The target is a DnaA-like protein from Hyphomicrobiales.

Target sequence: MNIYSEDDRHRLMLTCCYSAVARHFSHLSLEDIIDPPNDLLDAALARQCALTMMRDYFDVPARRIAKITDRNVGRIKQTMWKVNLRRDCTVFDRAYHKMGLRALALYGQAYGKAEAEAA

Starting minibinder sequence: MKNLTYEESLEVIKKHFEPRITVGGKKITLEELIEQKKKEAKNGEIVIQIYPREGGNFEGTVTIEESTVVMQLIPKSEEDKQKVLKLLEELKNQ

Folding the sequences together gives this model.
């Protein structure tokens, strides 16, 4: 991982988001979260959470998320809207926040390791 | 928008839907899912939410602090579908 590349940092952030989400949706494989099968509704929601956490916890704008994931920016914004509607439920909102904090912690650990290796 | 209680959501699901639930590649019943989540949550809160989907089916989520599972909710009939849509619209307007 090149810590001086914006794209590499954003891809690492996304990996951390997927990993954090996988802990909450622990019955799912990471592979299914990254590329959800059509009828696996849990995996679809898990990916939607991970994509939305990129904006909410890492301040990555929708255009950059769309670029990194090779998706339409309108679809990314729609995903964010849907996830945010679900956060009206307090229990889900708390779970979402815990996933976000875990993603930040995972990124800090991975970035710190990469930084030490580059030094 | 106001939410159904846990008990109200369970009642709506049992009355109006055929729930389809897969956990770890294994099909389980609603009762099995609820017992699993009660054990995982211990004394924590369990929330059930119901959402309409495109194409006339619904989804339900069971959320605790530790996990979320999504159920596919198939209406038992067109009548059941319309009753639930009306209920959800009424909750939206409160």
């Amino acid at each position: 991982m090149n810590i001086y590349s914006e794209d590499d940092r954003h891809r690492l952030m996304l990996t951390c988001c997927y990993s954090a989400v996988a802990r909450h949706f622990s019955h799912l494989s990471l592979e299914d979260i990254i590329d959800p099968p059509n009828d696996l509704l849990d995996a679809a929601l898990a990916r939607q959470c991970a994509l939305t956490m990129m904006r909410d916890y890492f301040d990555v704008p929708a255009r950059r998320i769309a670029k990194i994931t090779d998706r339409n920016v309108g679809r990314i914004k729609q995903t964010m809207w849907k996830v945010n509607l679900r956060r009206d439920c307090t229990v889900f909102d708390r779970a979402y926040h815990k996933m976000g904090l875990r993603a930040l912690a995972l990124y800090g650990q991975a970035y710190g390791k990469a930084e030490a290796e580059a030094a | 928008m106001k939410n159904l209680t846990y008990e109200e959501s369970l009642e709506v699901i049992k009355k109006h839907f055929e729930p389809r639930i897969t956990v770890g590649g294994k099909k389980i019943t609603l009762e099995e899912l609820i017992e699993q989540k009660k054990k995982e949550a211990k004394n924590g809160e369990i929330v059930i939410q119901i959402y309409p989907r495109e194409g006339g089916n619904f989804e339900g989520t069971v959320t605790i602090e530790e996990s979320t599972v999504v159920m596919q909710l198939i209406p038992k009939s067109e009548e059941d579908k319309q009753k639930v849509l009306k209920l959800l619209e009424e909750l939206k307007n409160q």

All structures and binding outcomes described here were predicted by a model, and none was measured.

The first step made two edits in the binder's fourth strand, S67->G and V70->A, which together appeared highly detrimental to predicted binding. S67 had made a backbone hydrogen bond to target H24, and V70 had rested against target L41, D42 and L45. The variant could not be placed on the target with confidence. Glycine may have loosened the strand and alanine may have left a hydrophobic patch uncovered, but the two effects were not separated. The starting design remained the incumbent, the best design so far.

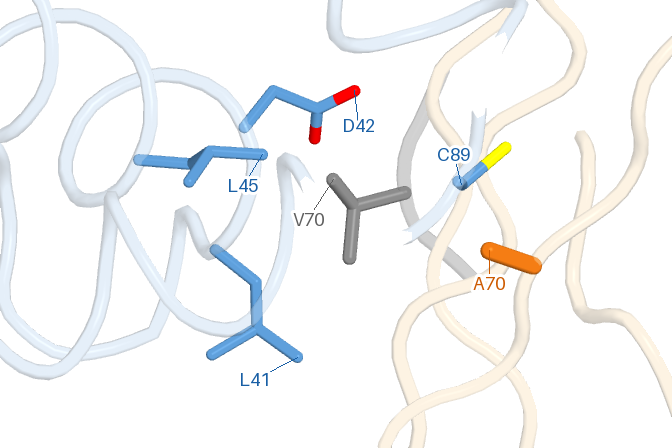
V70->A laid onto the earlier design's pose, with the old side chain gray, the new one orange and target L41, D42, L45 and C89 blue. The close-ups each come from a single predicted structure, whose polar contacts are dashed; the discussion ignores those that don't recur across predictions.

As a result of V47->A, in the second strand, a great deal of predicted affinity was gained. Valine had touched target C89 and V91, whereas alanine touched only V91. A lost contact does not itself explain a gain, though the branched valine may have crowded this spot and kept the sheet from settling. V47->A was carried forward in the new incumbent.

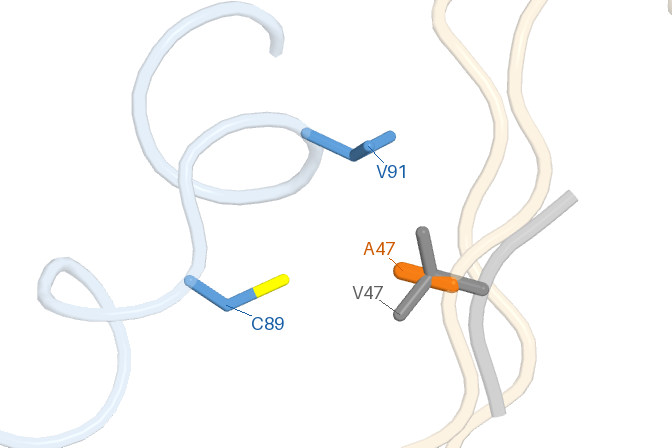
V47->A beside target C89 and V91.

The model said that the next edit, E66->K, left the interface intact, with no real gain. This loop residue made a backbone hydrogen bond to target H24 both before and after. Such a bond need not depend on the side chain, which probably explains why reversing the charge mattered so little. The incumbent kept E66.

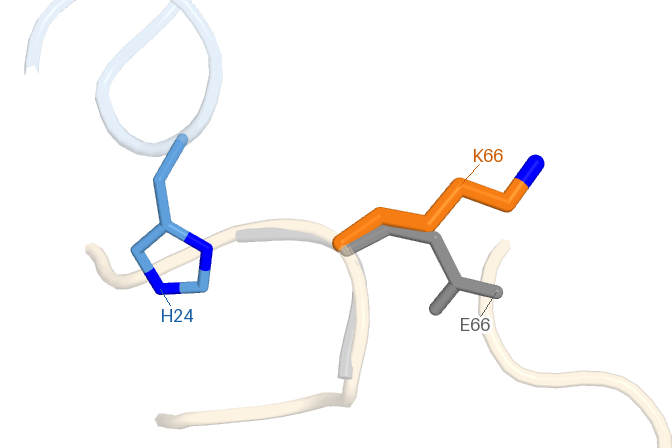
E66->K beside target H24.

E45->Q, in another loop, appeared inconsequential for predicted binding. Glutamate had lain against target V91 and formed a salt bridge with target R94. Glutamine kept the V91 contact and hydrogen-bonded to R94, while binder M1 picked up a contact with target L85. A neutral polar group of similar length seemed to serve as well as the charge, and the edit was not retained.

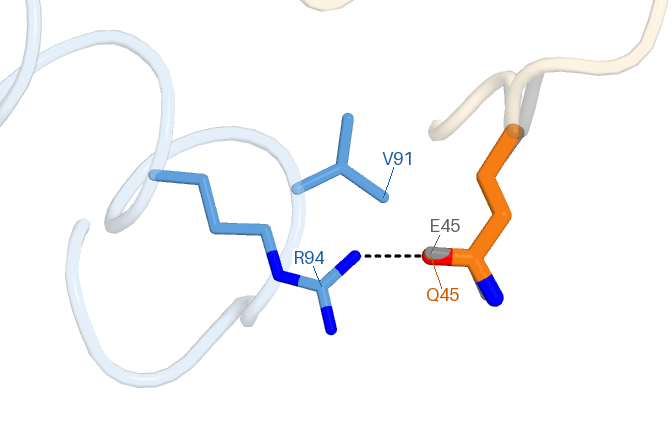
E45->Q with target V91 and R94.

When Q49->F in the second strand was combined with E59->N in the third, much predicted affinity was lost. Q49 had contacted target C89, and the phenylalanine leaned on target R86 instead. E59 had formed a salt bridge with R86, but the shorter, neutral asparagine only grazed target L41. Binder Y51 gained a hydrogen bond to R86, and binder V23 lost its contact with target H27. Depriving R86 of its acidic partner is a plausible cause, although neither edit was tested alone. Both were dropped.

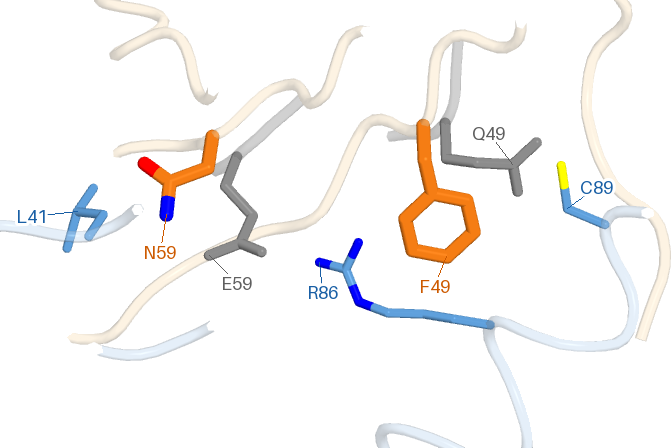
Q49->F and E59->N with target L41, R86 and C89.

According to the model, L87->F in the binder's third helix greatly weakened the interface. The leucine had made no consistent contact with the target, and the variant had no reliable bound arrangement, so contacts do not explain the result. The larger ring may have disturbed the binder's own packing. The incumbent was unchanged.

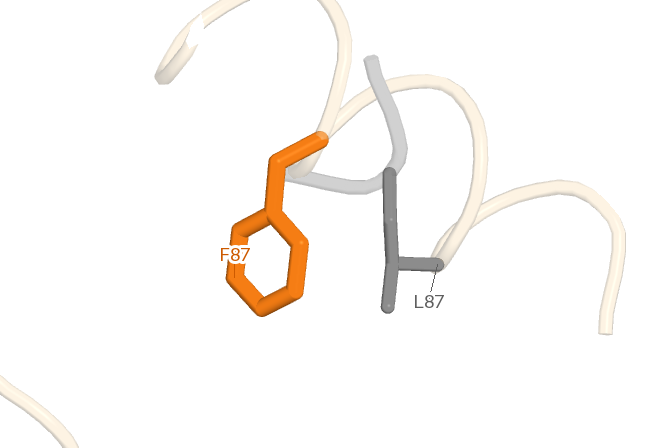
L87->F laid onto the earlier design's pose, with no target residue near enough to draw.

The next step paired Y51->F in the second strand with G55->D in a loop, and the pair appeared beneficial to predicted binding. Either ring at position 51 lay against target R86, and neither residue at 55 touched the target steadily. Binder Q49 gained a contact with R86. Removing the hydroxyl may have changed the fit around that arginine, or aspartate may have restrained a flexible loop, but this step could not tell which. Both edits joined the incumbent.

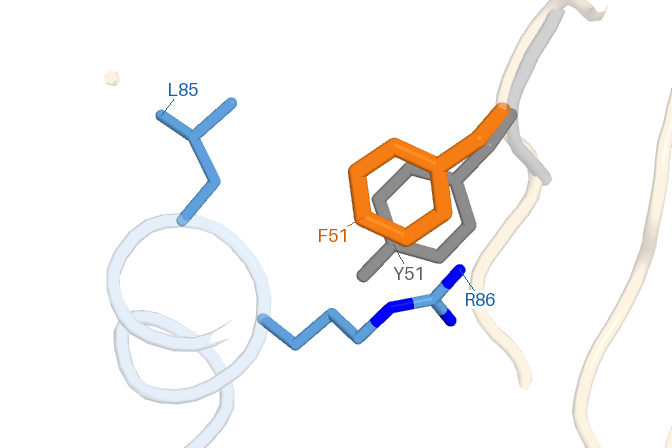
Y51->F beside target L85 and R86.

With I64->S, in the third strand, predicted affinity was neither gained nor lost. Both side chains only brushed target H24, V91 and A95. Elsewhere, binder E45 came away from V91, binder E65 lost its salt bridge to target K98, and binder S67 lost its backbone hydrogen bond to H24. That these changes cost so little suggests the contacts were dispensable here. I64 stayed.

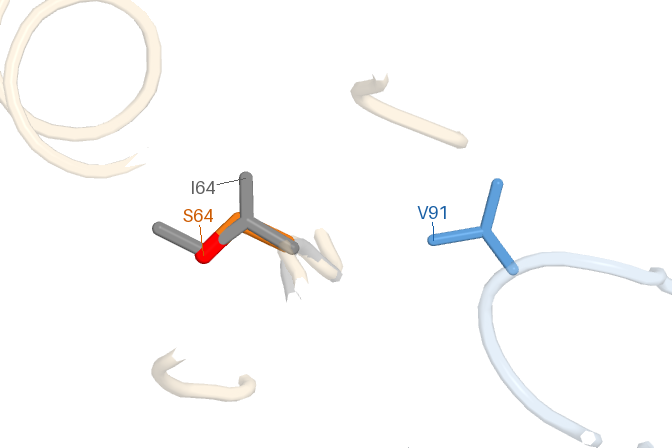
I64->S near target V91.

The model found that E65->D in a loop and Q72->R in the fourth strand together left the interface about as strong as before. The shorter aspartate gave up the salt bridge with target K98 and made only glancing contacts. Arginine lay along target L41, which glutamine had hardly reached, and hydrogen-bonded to the backbone of target D39. A loss and a gain may have cancelled, or neither may have mattered much. Neither edit was kept.

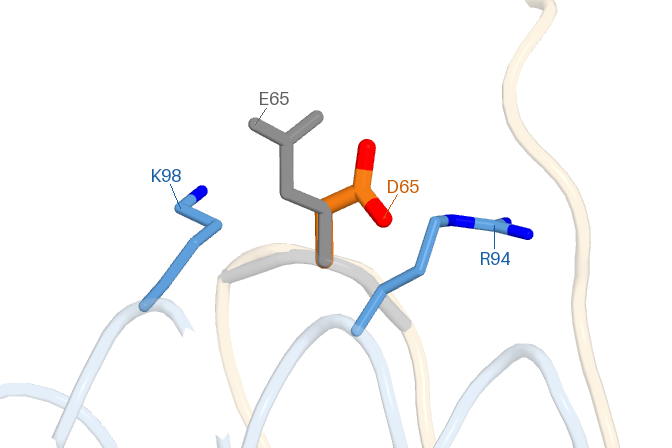
E65->D with target R94 and K98.

S67->L and V70->I, made together in the fourth strand, appeared strongly detrimental to modelled binding. Position 67 exchanged its backbone hydrogen bond to target H24 for a contact with target F25. Isoleucine preserved the valine's packing against target L41, D42 and L45 and its backbone hydrogen bond to D42, while binder E45 lost touch with target V91. The H24 bond and V91 contact had also disappeared with I64->S at no evident cost, so extra bulk on a closely fitted strand seems a likelier cause. Which edit was responsible remained open, and the incumbent stood.

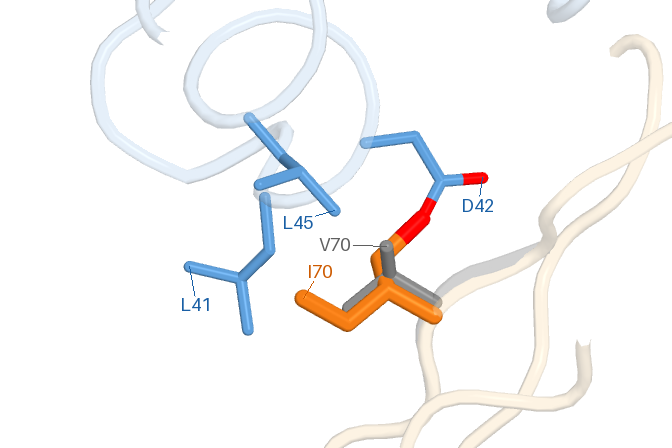
V70->I against target L41, D42 and L45.

As a result of R53->M, in the second strand, predicted affinity fell sharply. In the incumbent the arginine only skimmed target L41, and methionine made no steady contact at all. So small a change in contacts does not account for the loss. The positive charge may have mattered at longer range or within the binder itself. R53 was retained.

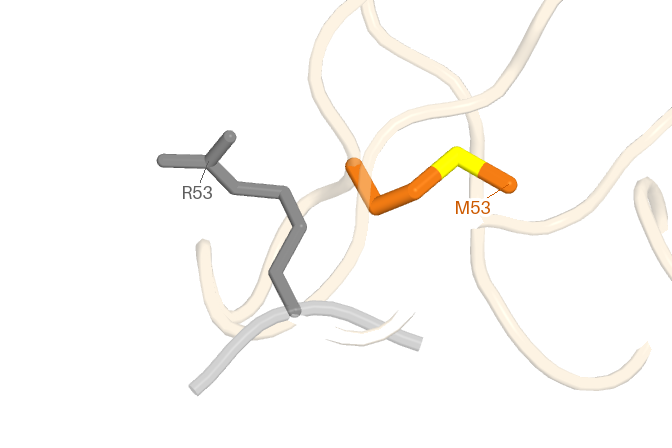
R53->M with the old binder laid onto the new pose and no target residue close enough to show.

The model said that T61->W, in the third strand, weakened the interface. Threonine had scarcely reached target L45 and R86, whereas tryptophan pressed against both and against target F92. However, binder Q49 lost both its packing against R86 and its hydrogen bond to that residue's backbone. The large indole seemed to make its contacts at a neighbor's expense, and the edit was discarded.

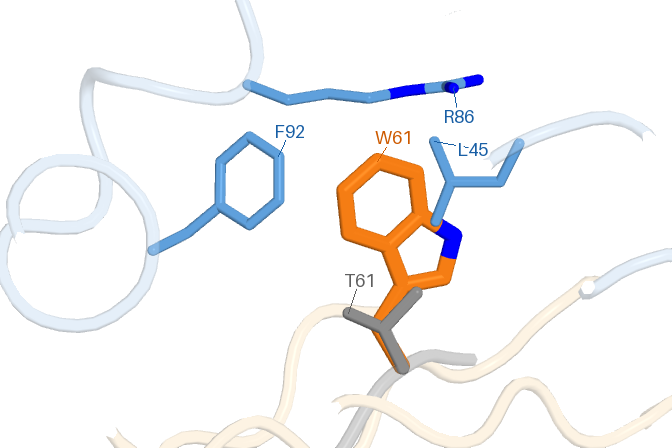
T61->W among target L45, R86 and F92.

V69->H, in the fourth strand, appeared to make little difference to predicted binding. Valine had been in marginal contact with target H27 and D42. Histidine packed against H27 and hydrogen-bonded to it, while binder V23 lost its own contact there. H27 had in effect changed partners, which may be why nothing was gained overall. The incumbent kept V69.

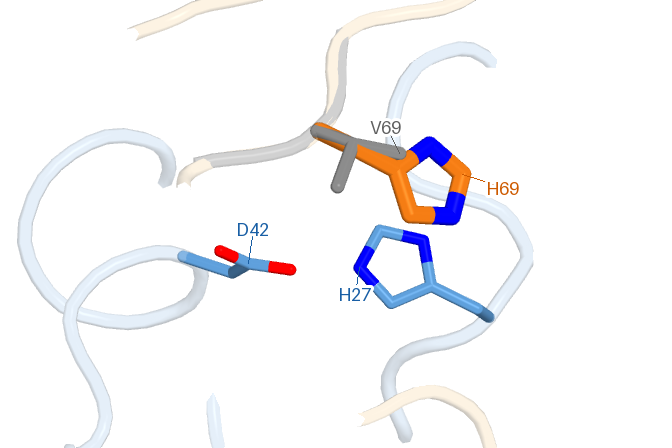
V69->H with target H27 and D42.

Following E66->H in a loop and M71->N in the fourth strand, predicted affinity was lost. The backbone hydrogen bond from position 66 to target H24 disappeared, leaving only light contact with target R23 and H24. Position 71 grazed target L41 as before, and binder V23 parted from target H27. Since lysine had been tolerated at 66, losing the negative charge was an unlikely cause. Histidine may have shifted the loop, or asparagine, a poor strand former, may have unsettled the sheet. Neither was carried forward.

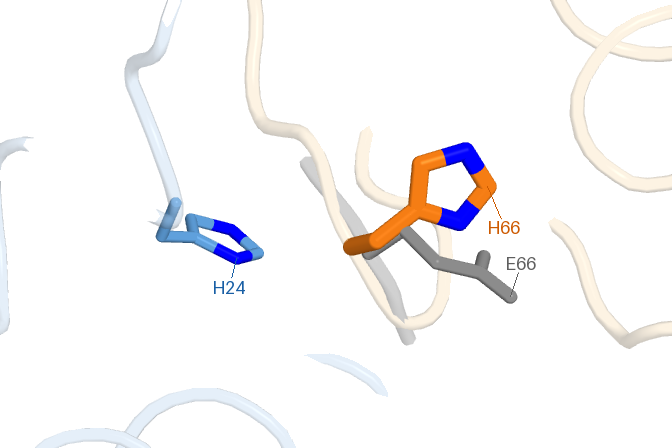
E66->H beside target H24.

In the model, I64->T left the strength of the interface intact. Like isoleucine and serine at this third-strand position, threonine stayed at the fringe of target H24, V91 and A95. The salt bridge between binder E65 and target K98 was again lost without a clear penalty, further evidence that it contributed little. The incumbent did not change.

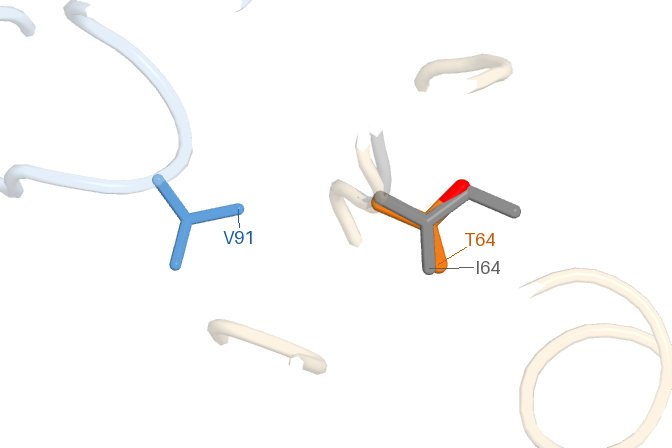
I64->T near target V91.

T61->I, in the third strand, appeared beneficial to predicted binding. Isoleucine turned the threonine's faint contacts with target L45 and R86 into real packing, and binder F51 gained a contact with target L85. Unlike tryptophan, it did not cost binder Q49 its hold on R86. A medium-sized, branched hydrophobic residue suits a strand, and it probably filled the space beside the leucine and the arginine's aliphatic stem without crowding it. The edit entered the incumbent.

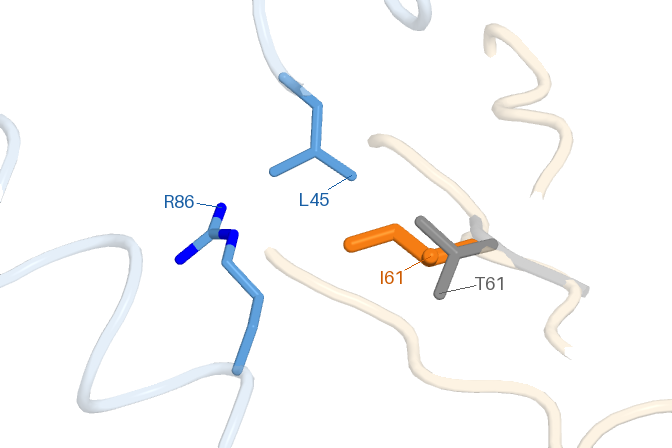
T61->I against target L45 and R86.

As a result of F51->Y, which restored the starting residue in the second strand, predicted affinity was neither gained nor lost. Tyrosine kept the ring's contacts with target L85 and R86 and added a hydrogen bond to the L85 backbone, while binder N3 gained one to the backbone of target D88. Such bonds may only repay the cost of displacing water. The result hinted that G55->D had contributed to the earlier paired gain, though it was never tested alone and position 61 had since changed. F51 stayed.

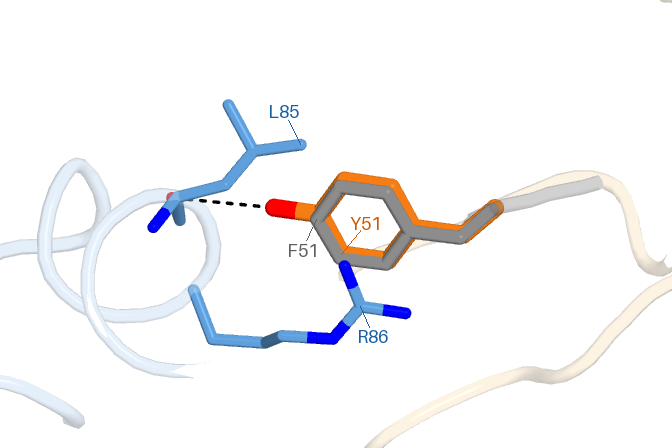
F51->Y beside target L85 and R86.

The best design overall carried V47->A, Y51->F, G55->D and T61->I. It ranked far above the start in predicted binding, and its interface was modelled with confidence.

Final sequence: MKNLTYEESLEVIKKHFEPRITVGGKKITLEELIEQKKKEAKNGEIAIQIFPREDGNFEGIVTIEESTVVMQLIPKSEEDKQKVLKLLEELKNQ

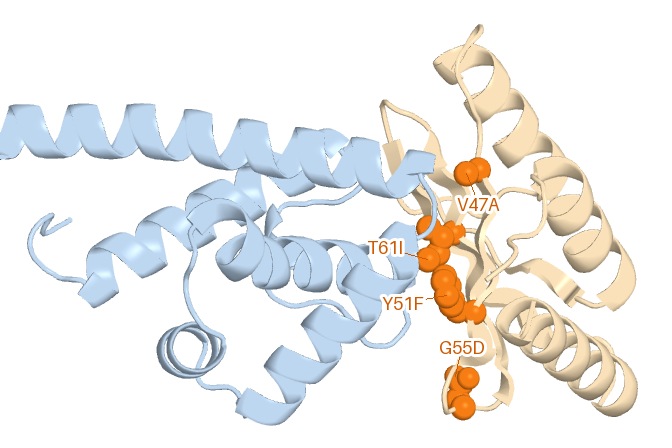
The final complex, with the target pale blue, the binder pale orange and the side chains that differ from the start as orange spheres.

Taken together, the predictions favored a binder sheet fitted closely to the target's helices, with side chains sized to the available room. Around target L45, L85 and R86, they favored a medium hydrophobic residue at binder position 61, isoleucine over threonine or tryptophan, and accepted either phenylalanine or tyrosine at 51. Binder Q49 and E59, which engaged the backbone and charge of R86, were best kept, although they were only tested jointly. Facing target V91, alanine was much preferred to valine at 47, with binder T63 covering target V91 and F92 nearby.

Along the fourth strand, the predictions favored keeping the small S67 together with V70, which sat on target L41, D42 and L45. Binder T68 hydrogen-bonded to target H24 and lay against target F25, but like T63 it was never varied. Binder R53 and L87 were worth preserving despite little or no direct contact, as was D55 on weaker evidence. Polar replacements at 45, 64, 65, 69 and 72 brought no predicted gain, nor did lysine at 66. The changes to avoid were excess bulk at 47, 61 or 87, methionine at 53, shrinking or enlarging 67 and 70 together, and the pairs Q49->F with E59->N and E66->H with M71->N.